# A minibinder against a gp18 domain protein, swap by swap

Our starting design was an 80-residue minibinder containing both beta strands and helix, and the predictions could not settle on how it sat against its target. That target was a cyanophage baseplate Pam3 plug gp18 domain-containing protein from Acetobacter.

Here is the target: MSTSSSSSGGTADLVMIPLASTAAQMLRVTLSGQSIQIAVRQRSTGLYADFWLANTRLLSGVLCQDRTWLVRDEAIGLPGDFTFADTQGTQDPTYDGLGSRYLLLYRAGWT

And here is the starting binder: SEVLKSIRIEKDGKTYLAYAYKIRVEGQIIYVFFIKLEDEPDKPVFVGSLMGITEEEAIEAFKEVIKEQLGVEVSNEDLQ

Predicted structure:
Amino acid sequence: MSTSSSSSGGTADLVMIPLASTAAQMLRVTLSGQSIQIAVRQRSTGLYADFWLANTRLLSGVLCQDRTWLVRDEAIGLPGDFTFADTQGTQDPTYDGLGSRYLLLYRAGWT
Amino acid sequence: SEVLKSIRIEKDGKTYLAYAYKIRVEGQIIYVFFIKLEDEPDKPVFVGSLMGITEEEAIEAFKEVIKEQLGVEVSNEDLQ
């Protein structure tokens, strides 16, 4: 199985971050040349995310909502922002659809 | 609806479903392109996304993705 992105005359590609369909997970990815840790956890009230730059926690307890930027503020110190996208509707992400129905997308930079 | 265009493509005995989604995230428009096999709907063949382009450009980009990934040229009339 291979997944790839492409561009055709646009300005920027977004990076898709693969997730497992599980109630709790933590992963390390290199984004914008920096080590980012992401924790994603399902609670009864929704799916929540935490973010680290290297080993420094910069953001915690963010409610993941469909088509809503998670970081929103450059001053937090992450090199870009994240959003979930429901490929089958407009539902907020839940753990059982992570990685297929609910895609996590990263946009590098702030402007 | 979030689906901008879709198409069902038969090639080499396989059926592919391709979608272009137009989604709005806090006032920014992102186009997501998705290709999967009908028989394996949970295993995408291709996922890509773009921003900073017009809807017309996104439709052209979608056709280019299909050509690059499947080797199939499609027209606007072929898209649903």

Every structure and every verdict on binding came from computed predictions, with nothing measured. Each variant was made from, and compared with, the best design up to that point, which I'll call the reference. Swaps always refer to the binder.

## The binder's loops and strands

Let's begin with E26I+G48T, which changed a loop glutamate and a glycine in strand 4, neither with known contacts. This variant's predicted affinity sank below the reference. It had no reliable placement either, so I can't say which swap was responsible.

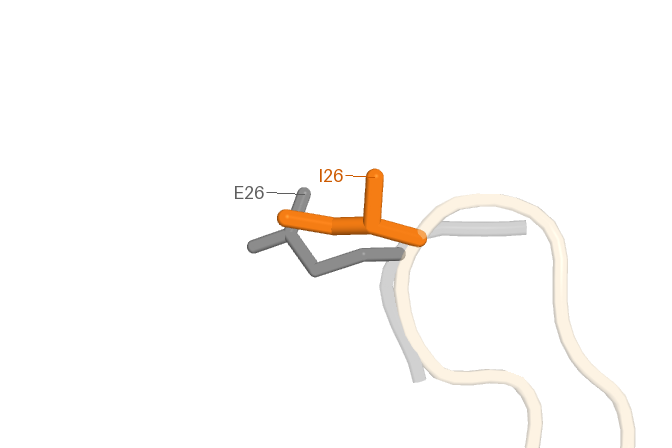
E26I, with the old binder laid onto the new pose, the old side chain gray and the new one orange; target residues, otherwise blue, are too distant to be drawn. Throughout, dashed lines are the polar contacts of just the one model drawn; the discussion ignores those that don't recur across predictions.

E26D+P44S shortened the same glutamate and replaced a loop proline, again with no partners to name. The predicted outcome was a less stable complex. The binder's position stayed uncertain, leaving no contacts to explain why.

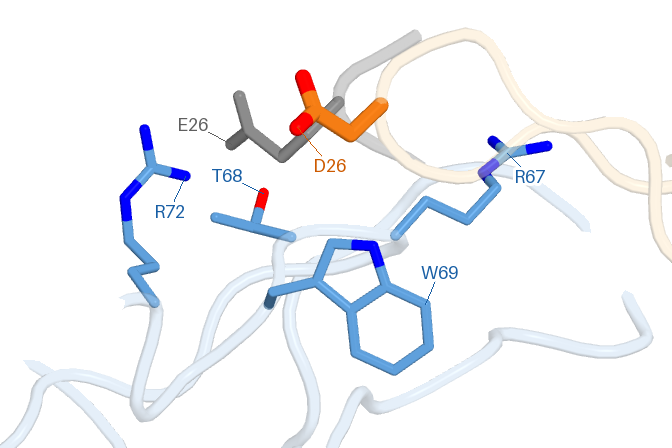
E26D, with target residues Arg67, Thr68, Trp69 and Arg72.

L50K put a positive charge in place of a strand 4 leucine. By prediction, it likely left complex formation unaffected, and the binder still had no definite seat.

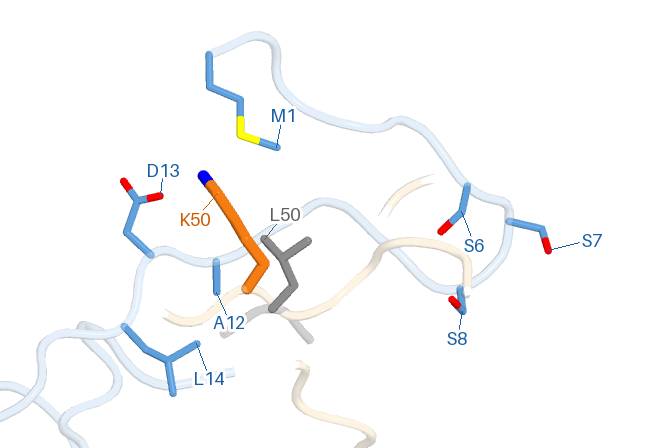
L50K, with target residues including Ala12, Asp13 and Leu14.

E2D trimmed a loop glutamate near the binder's amino terminus while keeping its charge. Computed binding held steady versus the reference, with the placement still unresolved.

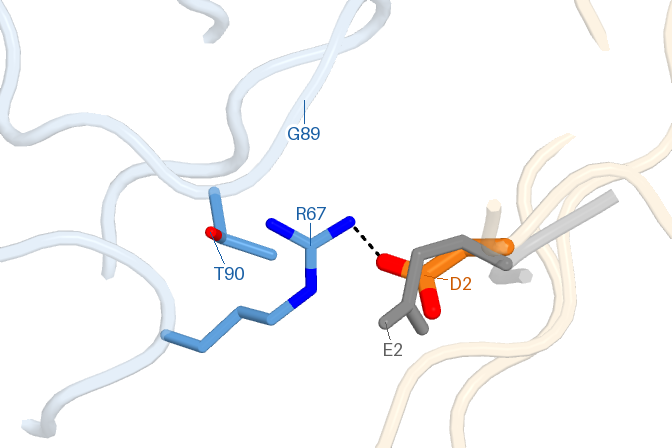
E2D, with target residues Arg67, Gly89 and Thr90.

V25K exchanged a compact, hydrophobic valine in strand 2 for a long, charged lysine. Expected affinity dropped below the reference. Perhaps this position suited a nonpolar side chain, though there were no trustworthy contacts to check.

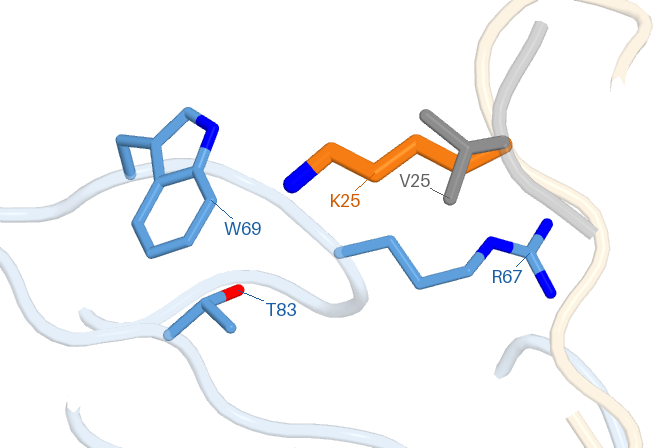
V25K, with the old binder laid onto the new pose beside target residues Arg67, Trp69 and Thr83.

F46Q replaced an aromatic ring in strand 4 with a polar amide. The modelled complex was about as stable as before, and its geometry remained in doubt.

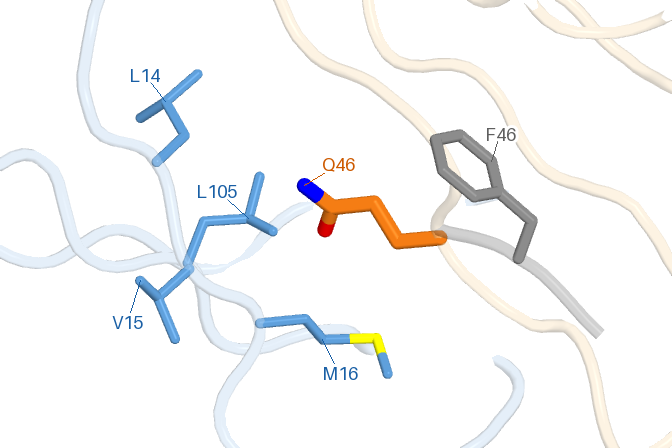
F46Q, with the old binder laid onto the new pose beside target residues Leu14, Val15, Met16 and Leu105.

S49G removed the side chain of a strand 4 serine whose partners were likewise unknown. It was predicted to favor complex formation by a large margin. The binder now had a definite placement, with Gly49 making a backbone-to-backbone hydrogen bond to Leu14, in a target strand. My inference is that removing the side chain let the two strands approach closely enough to pair. S49G was carried forward as the reference.

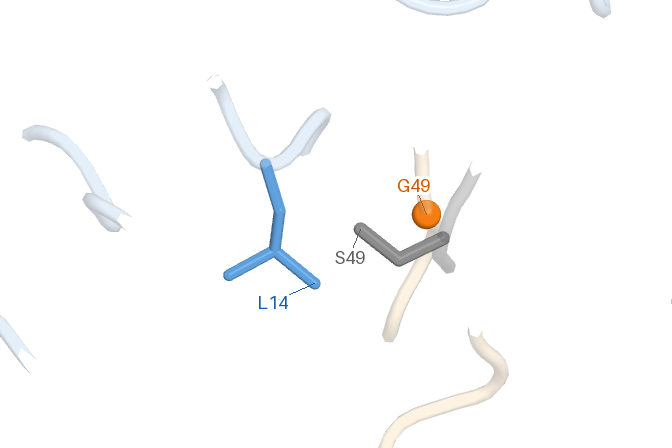
S49G, with target residue Leu14.

## Around binder positions 46 and 47

F46I put a branched aliphatic residue in place of the phenylalanine, which had rested against the target's Ser2. Predicted binding held level. Ile46 lay against target Met16, while binder Val47 lost that contact. Farther along, binder Met51 reached target Leu14, and the backbone of binder Gly52 hydrogen-bonded to target Thr11. The gains and losses may simply have balanced.

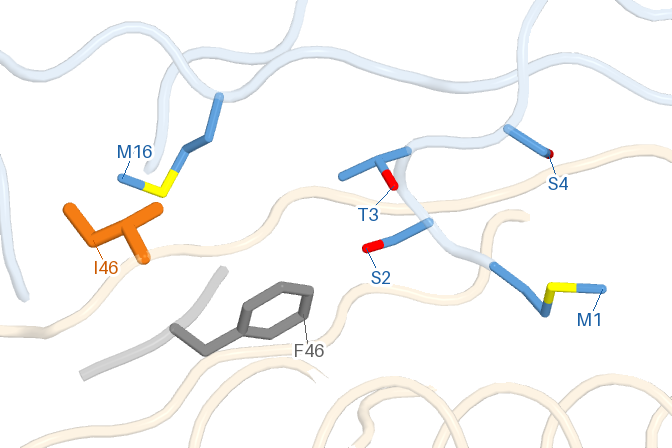
F46I, with target residues including Ser2 and Met16.

I23M+F46P changed that phenylalanine together with a strand 2 isoleucine that had leaned on target Arg67. The variant's computed affinity fell below the reference. The binder shifted: its Met23 touched target Arg67 and Ala85, its Pro46 took over target Met16 from Val47, and its Phe34 met target Leu103. Proline lacks a backbone amide hydrogen and often disturbs strands, so it is a plausible culprit, but neither swap was tested alone.

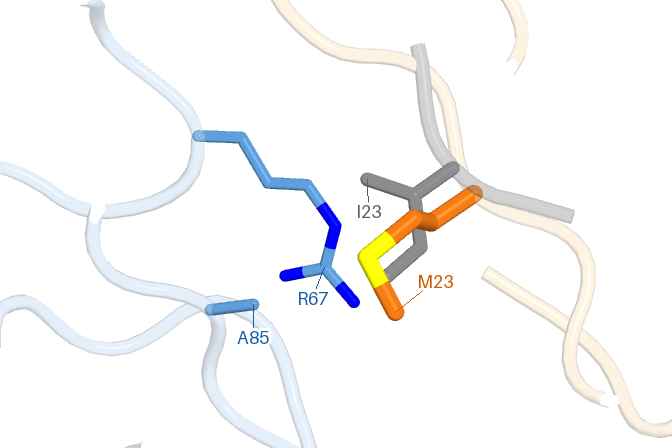
I23M, with target residues Arg67 and Ala85.

V47I added one carbon to the strand 4 valine that sat against target Met16. The outcome, as modelled, was a destabilized complex. Ile47 kept Met16 and also reached target Leu103, so the contacts don't explain the decline. Possibly the space was too tight for the larger residue.

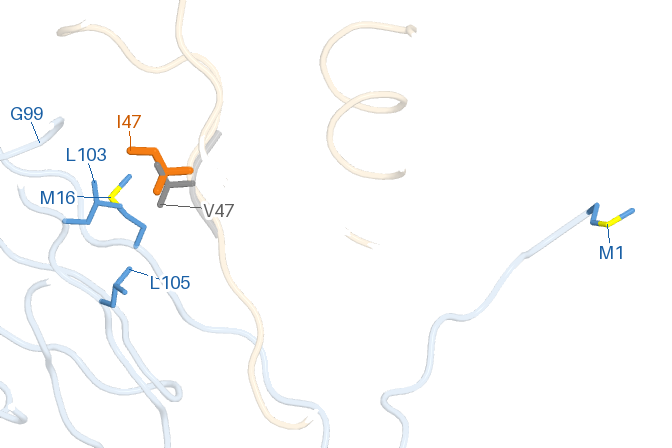
V47I, with target residues including Met16, Leu103 and Leu105.

## The target's Trp69 and the binder's helix

Now to strand 3, where Q28Y replaced a glutamine that hydrogen-bonded to the target's Trp69 and Arg107. The prediction was that it disfavored complex formation. Tyr28 lay against both residues but kept only the bond to Arg107. Binder Glu26 traded its packing against Trp69 for a backbone hydrogen bond, binder Ile30 lost touch with Trp69, and binder Met51 gained target Leu14. The ring may have crowded its neighbors around the tryptophan.

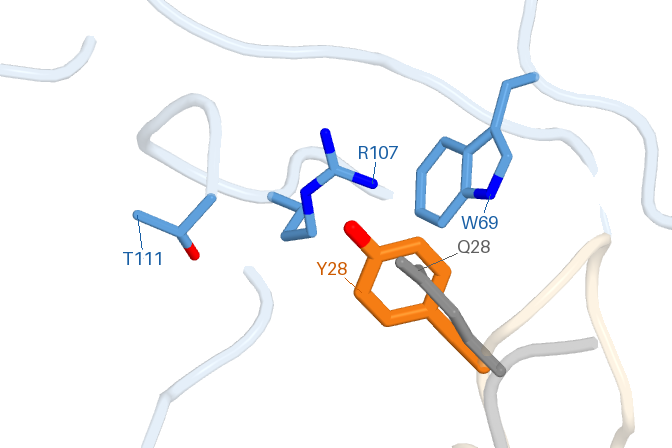
Q28Y, with target residues Trp69, Arg107 and Thr111.

V25Q changed the strand 2 valine, which in this reference nestled among the target's Arg67, Thr68, Trp69 and Thr83. Predicted binding deteriorated sharply, and the binder could no longer be placed with confidence. Taken with the earlier lysine, this suggests that the site suited a compact nonpolar group. A longer, polar side chain would have to find room there and give up its water.

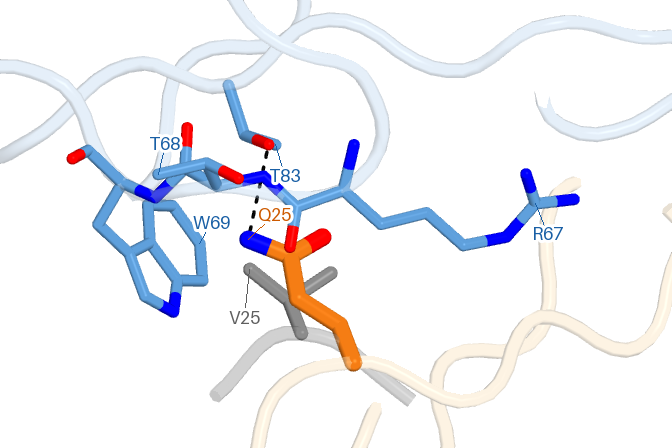
V25Q, with target residues Arg67, Thr68, Trp69 and Thr83.

Q28W put tryptophan in place of the glutamine bonded to target Trp69 and Arg107. This variant's expected affinity was lower than the reference's. Trp28 pressed against both, and against target Thr111, but made neither hydrogen bond. Binder Val25 gained a backbone hydrogen bond to Trp69, while binder Ile30 again lost that residue. As with tyrosine, I suspect a large ring fitted poorly.

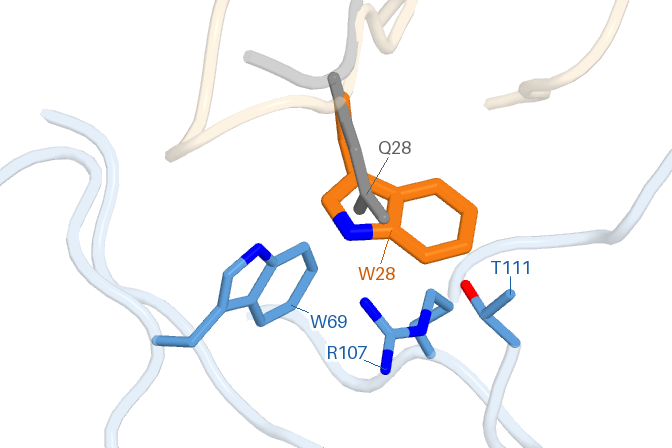
Q28W, with target residues Trp69, Arg107 and Thr111.

E57N neutralized a glutamate in the binder's first helix that had no lasting contact with the target. The computed stability of the complex was essentially unchanged. The asparagine found no consistent partner either, presumably because this position lay outside the interface.

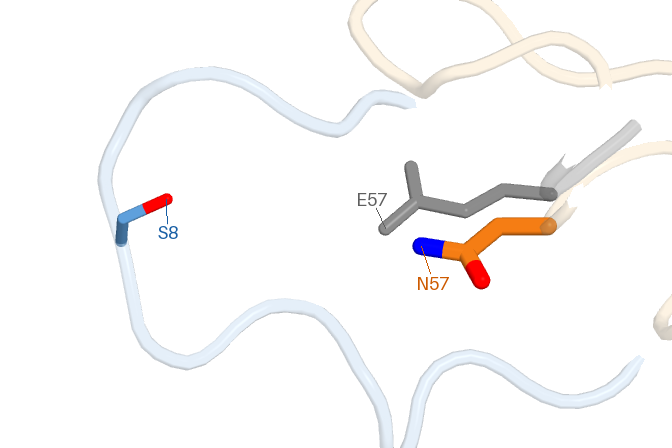
E57N, with target residue Ser8.

Q28V+F46Y changed both the glutamine bonded to target Trp69 and Arg107 and the phenylalanine resting on target Ser2. In the predictions, the pair left complex formation about the same. Val28 sat against Trp69, while Tyr46 held no regular contact. Binder Val25 gained a backbone hydrogen bond to Trp69, binder Ile30 moved from Trp69 to target Leu105, and binder Met51 met target Leu14. Meanwhile, binder Gly49 lost its bond to Leu14, and binder Leu50 came away from target Asp13.

Notice that the glutamine's hydrogen bonds vanished here at no net cost. That points to bulk as the trouble with the aromatic swaps at position 28, although the two swaps in this variant could have offset each other.

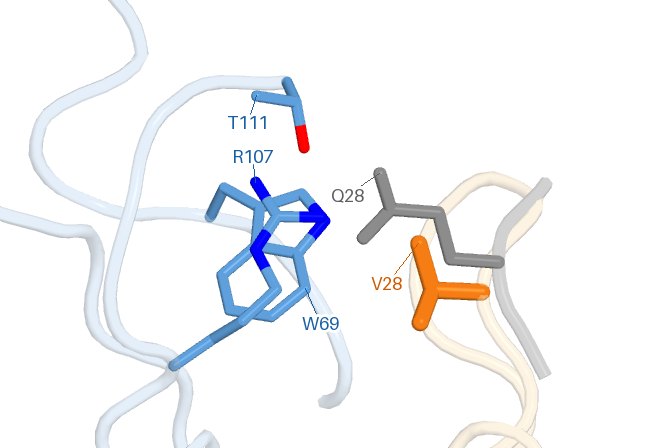
Q28V, with target residues Trp69, Arg107 and Thr111.

## Along the target strand from Ala12 to Leu14

G48K placed a lysine on strand 4, where the glycine had only grazed target Leu14. Predicted binding improved greatly over the reference. Yet Lys48 merely brushed target Asp13 and Leu14. Binder Met51 gained packing against Leu14, but we saw that earlier in variants that did no better, so the contacts hardly account for so large a gain. Attraction between the lysine and the negatively charged Asp13 is a reasonable guess. The reference now carried G48K+S49G.

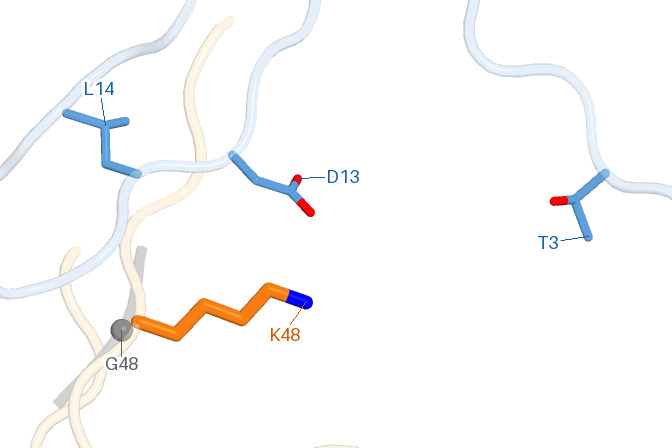
G48K, with target residues Thr3, Asp13 and Leu14.

M51S shortened a strand 4 methionine that lay across target Ala12, Leu14 and Arg107 and paired its backbone with that of Ala12. The variant's modelled affinity sank below the reference. Ser51 kept the backbone hydrogen bond but none of the packing, and binder Gln28 lost its bond to target Trp69. Apparently the long, nonpolar side chain added something that strand pairing alone could not supply.

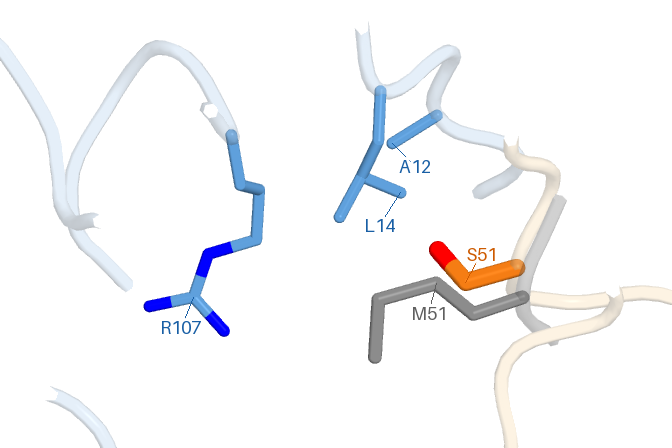
M51S, with target residues Ala12, Leu14 and Arg107.

R24D+L50K reversed the charge of a strand 2 arginine that skimmed target Arg67, and replaced the leucine lying against target Asp13. The predicted outcome was a more stable complex. Asp24 still only skimmed Arg67, while Lys50 formed a salt bridge with Asp13. New packing also joined binder Gln28 to target Trp69, binder Pro44 to target Ser100, and binder Lys48 to Asp13.

Both swaps made electrostatic sense, since one gave an acid a positive partner and the other may have eased repulsion between arginines. I can't divide the credit, because L50K alone had been tried only in the starting design, where it made no clear difference. Both were carried forward.

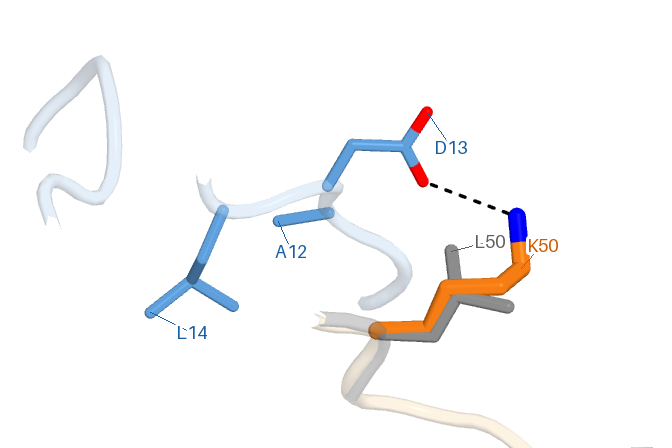
L50K, with target residues Ala12, Asp13 and Leu14.

## The interface as a whole

The best design overall was R24D+G48K+S49G+L50K. It was predicted to bind far better than the start, with a confidently modelled interface.

Here is its sequence: SEVLKSIRIEKDGKTYLAYAYKIDVEGQIIYVFFIKLEDEPDKPVFVKGKMGITEEEAIEAFKEVIKEQLGVEVSNEDLQ

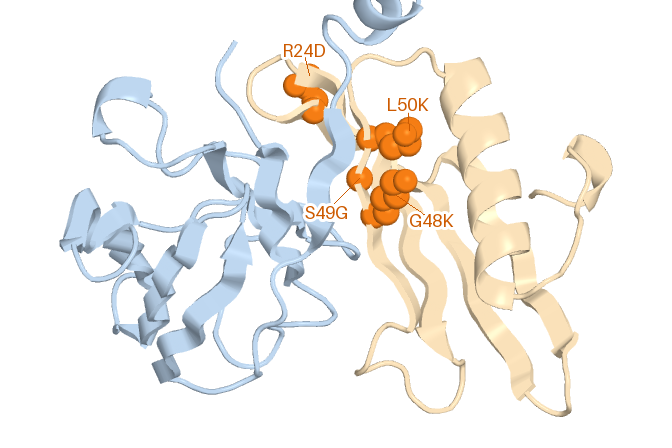
The whole final complex, with the target pale blue, the binder pale orange and the side chains that differ from the start as orange spheres.

So what did this target want from a binder? First, the predictions favored a binder strand running closely along target Ala12 to Leu14, with backbone hydrogen bonds from binder positions 49 and 51. They preferred glycine over serine at 49, and methionine's long, nonpolar side chain at 51. The best design had lysines at 48 and 50, both salt-bridged to target Asp13, and valine at 47 against target Met16 and Leu103.

Second, they favored a snug fit around the target loop bearing Trp69, above all through a small hydrophobic residue at binder position 25. Binder Gln28 hydrogen-bonded to target Trp69 and Arg107, though valine was tolerated there in a double swap. Binder Glu26 formed a salt bridge with target Arg72, and binder Ile30 linked the two patches by touching target Leu14 and Trp69.

The predictions argued against long polar or charged side chains at binder position 25, large aromatic rings at 28, isoleucine at 47 and serine at 51. Position 46 accepted several side chains, with proline remaining suspect. And extra contacts were an unreliable guide: several larger residues touched more of the target and were still predicted to bind less well.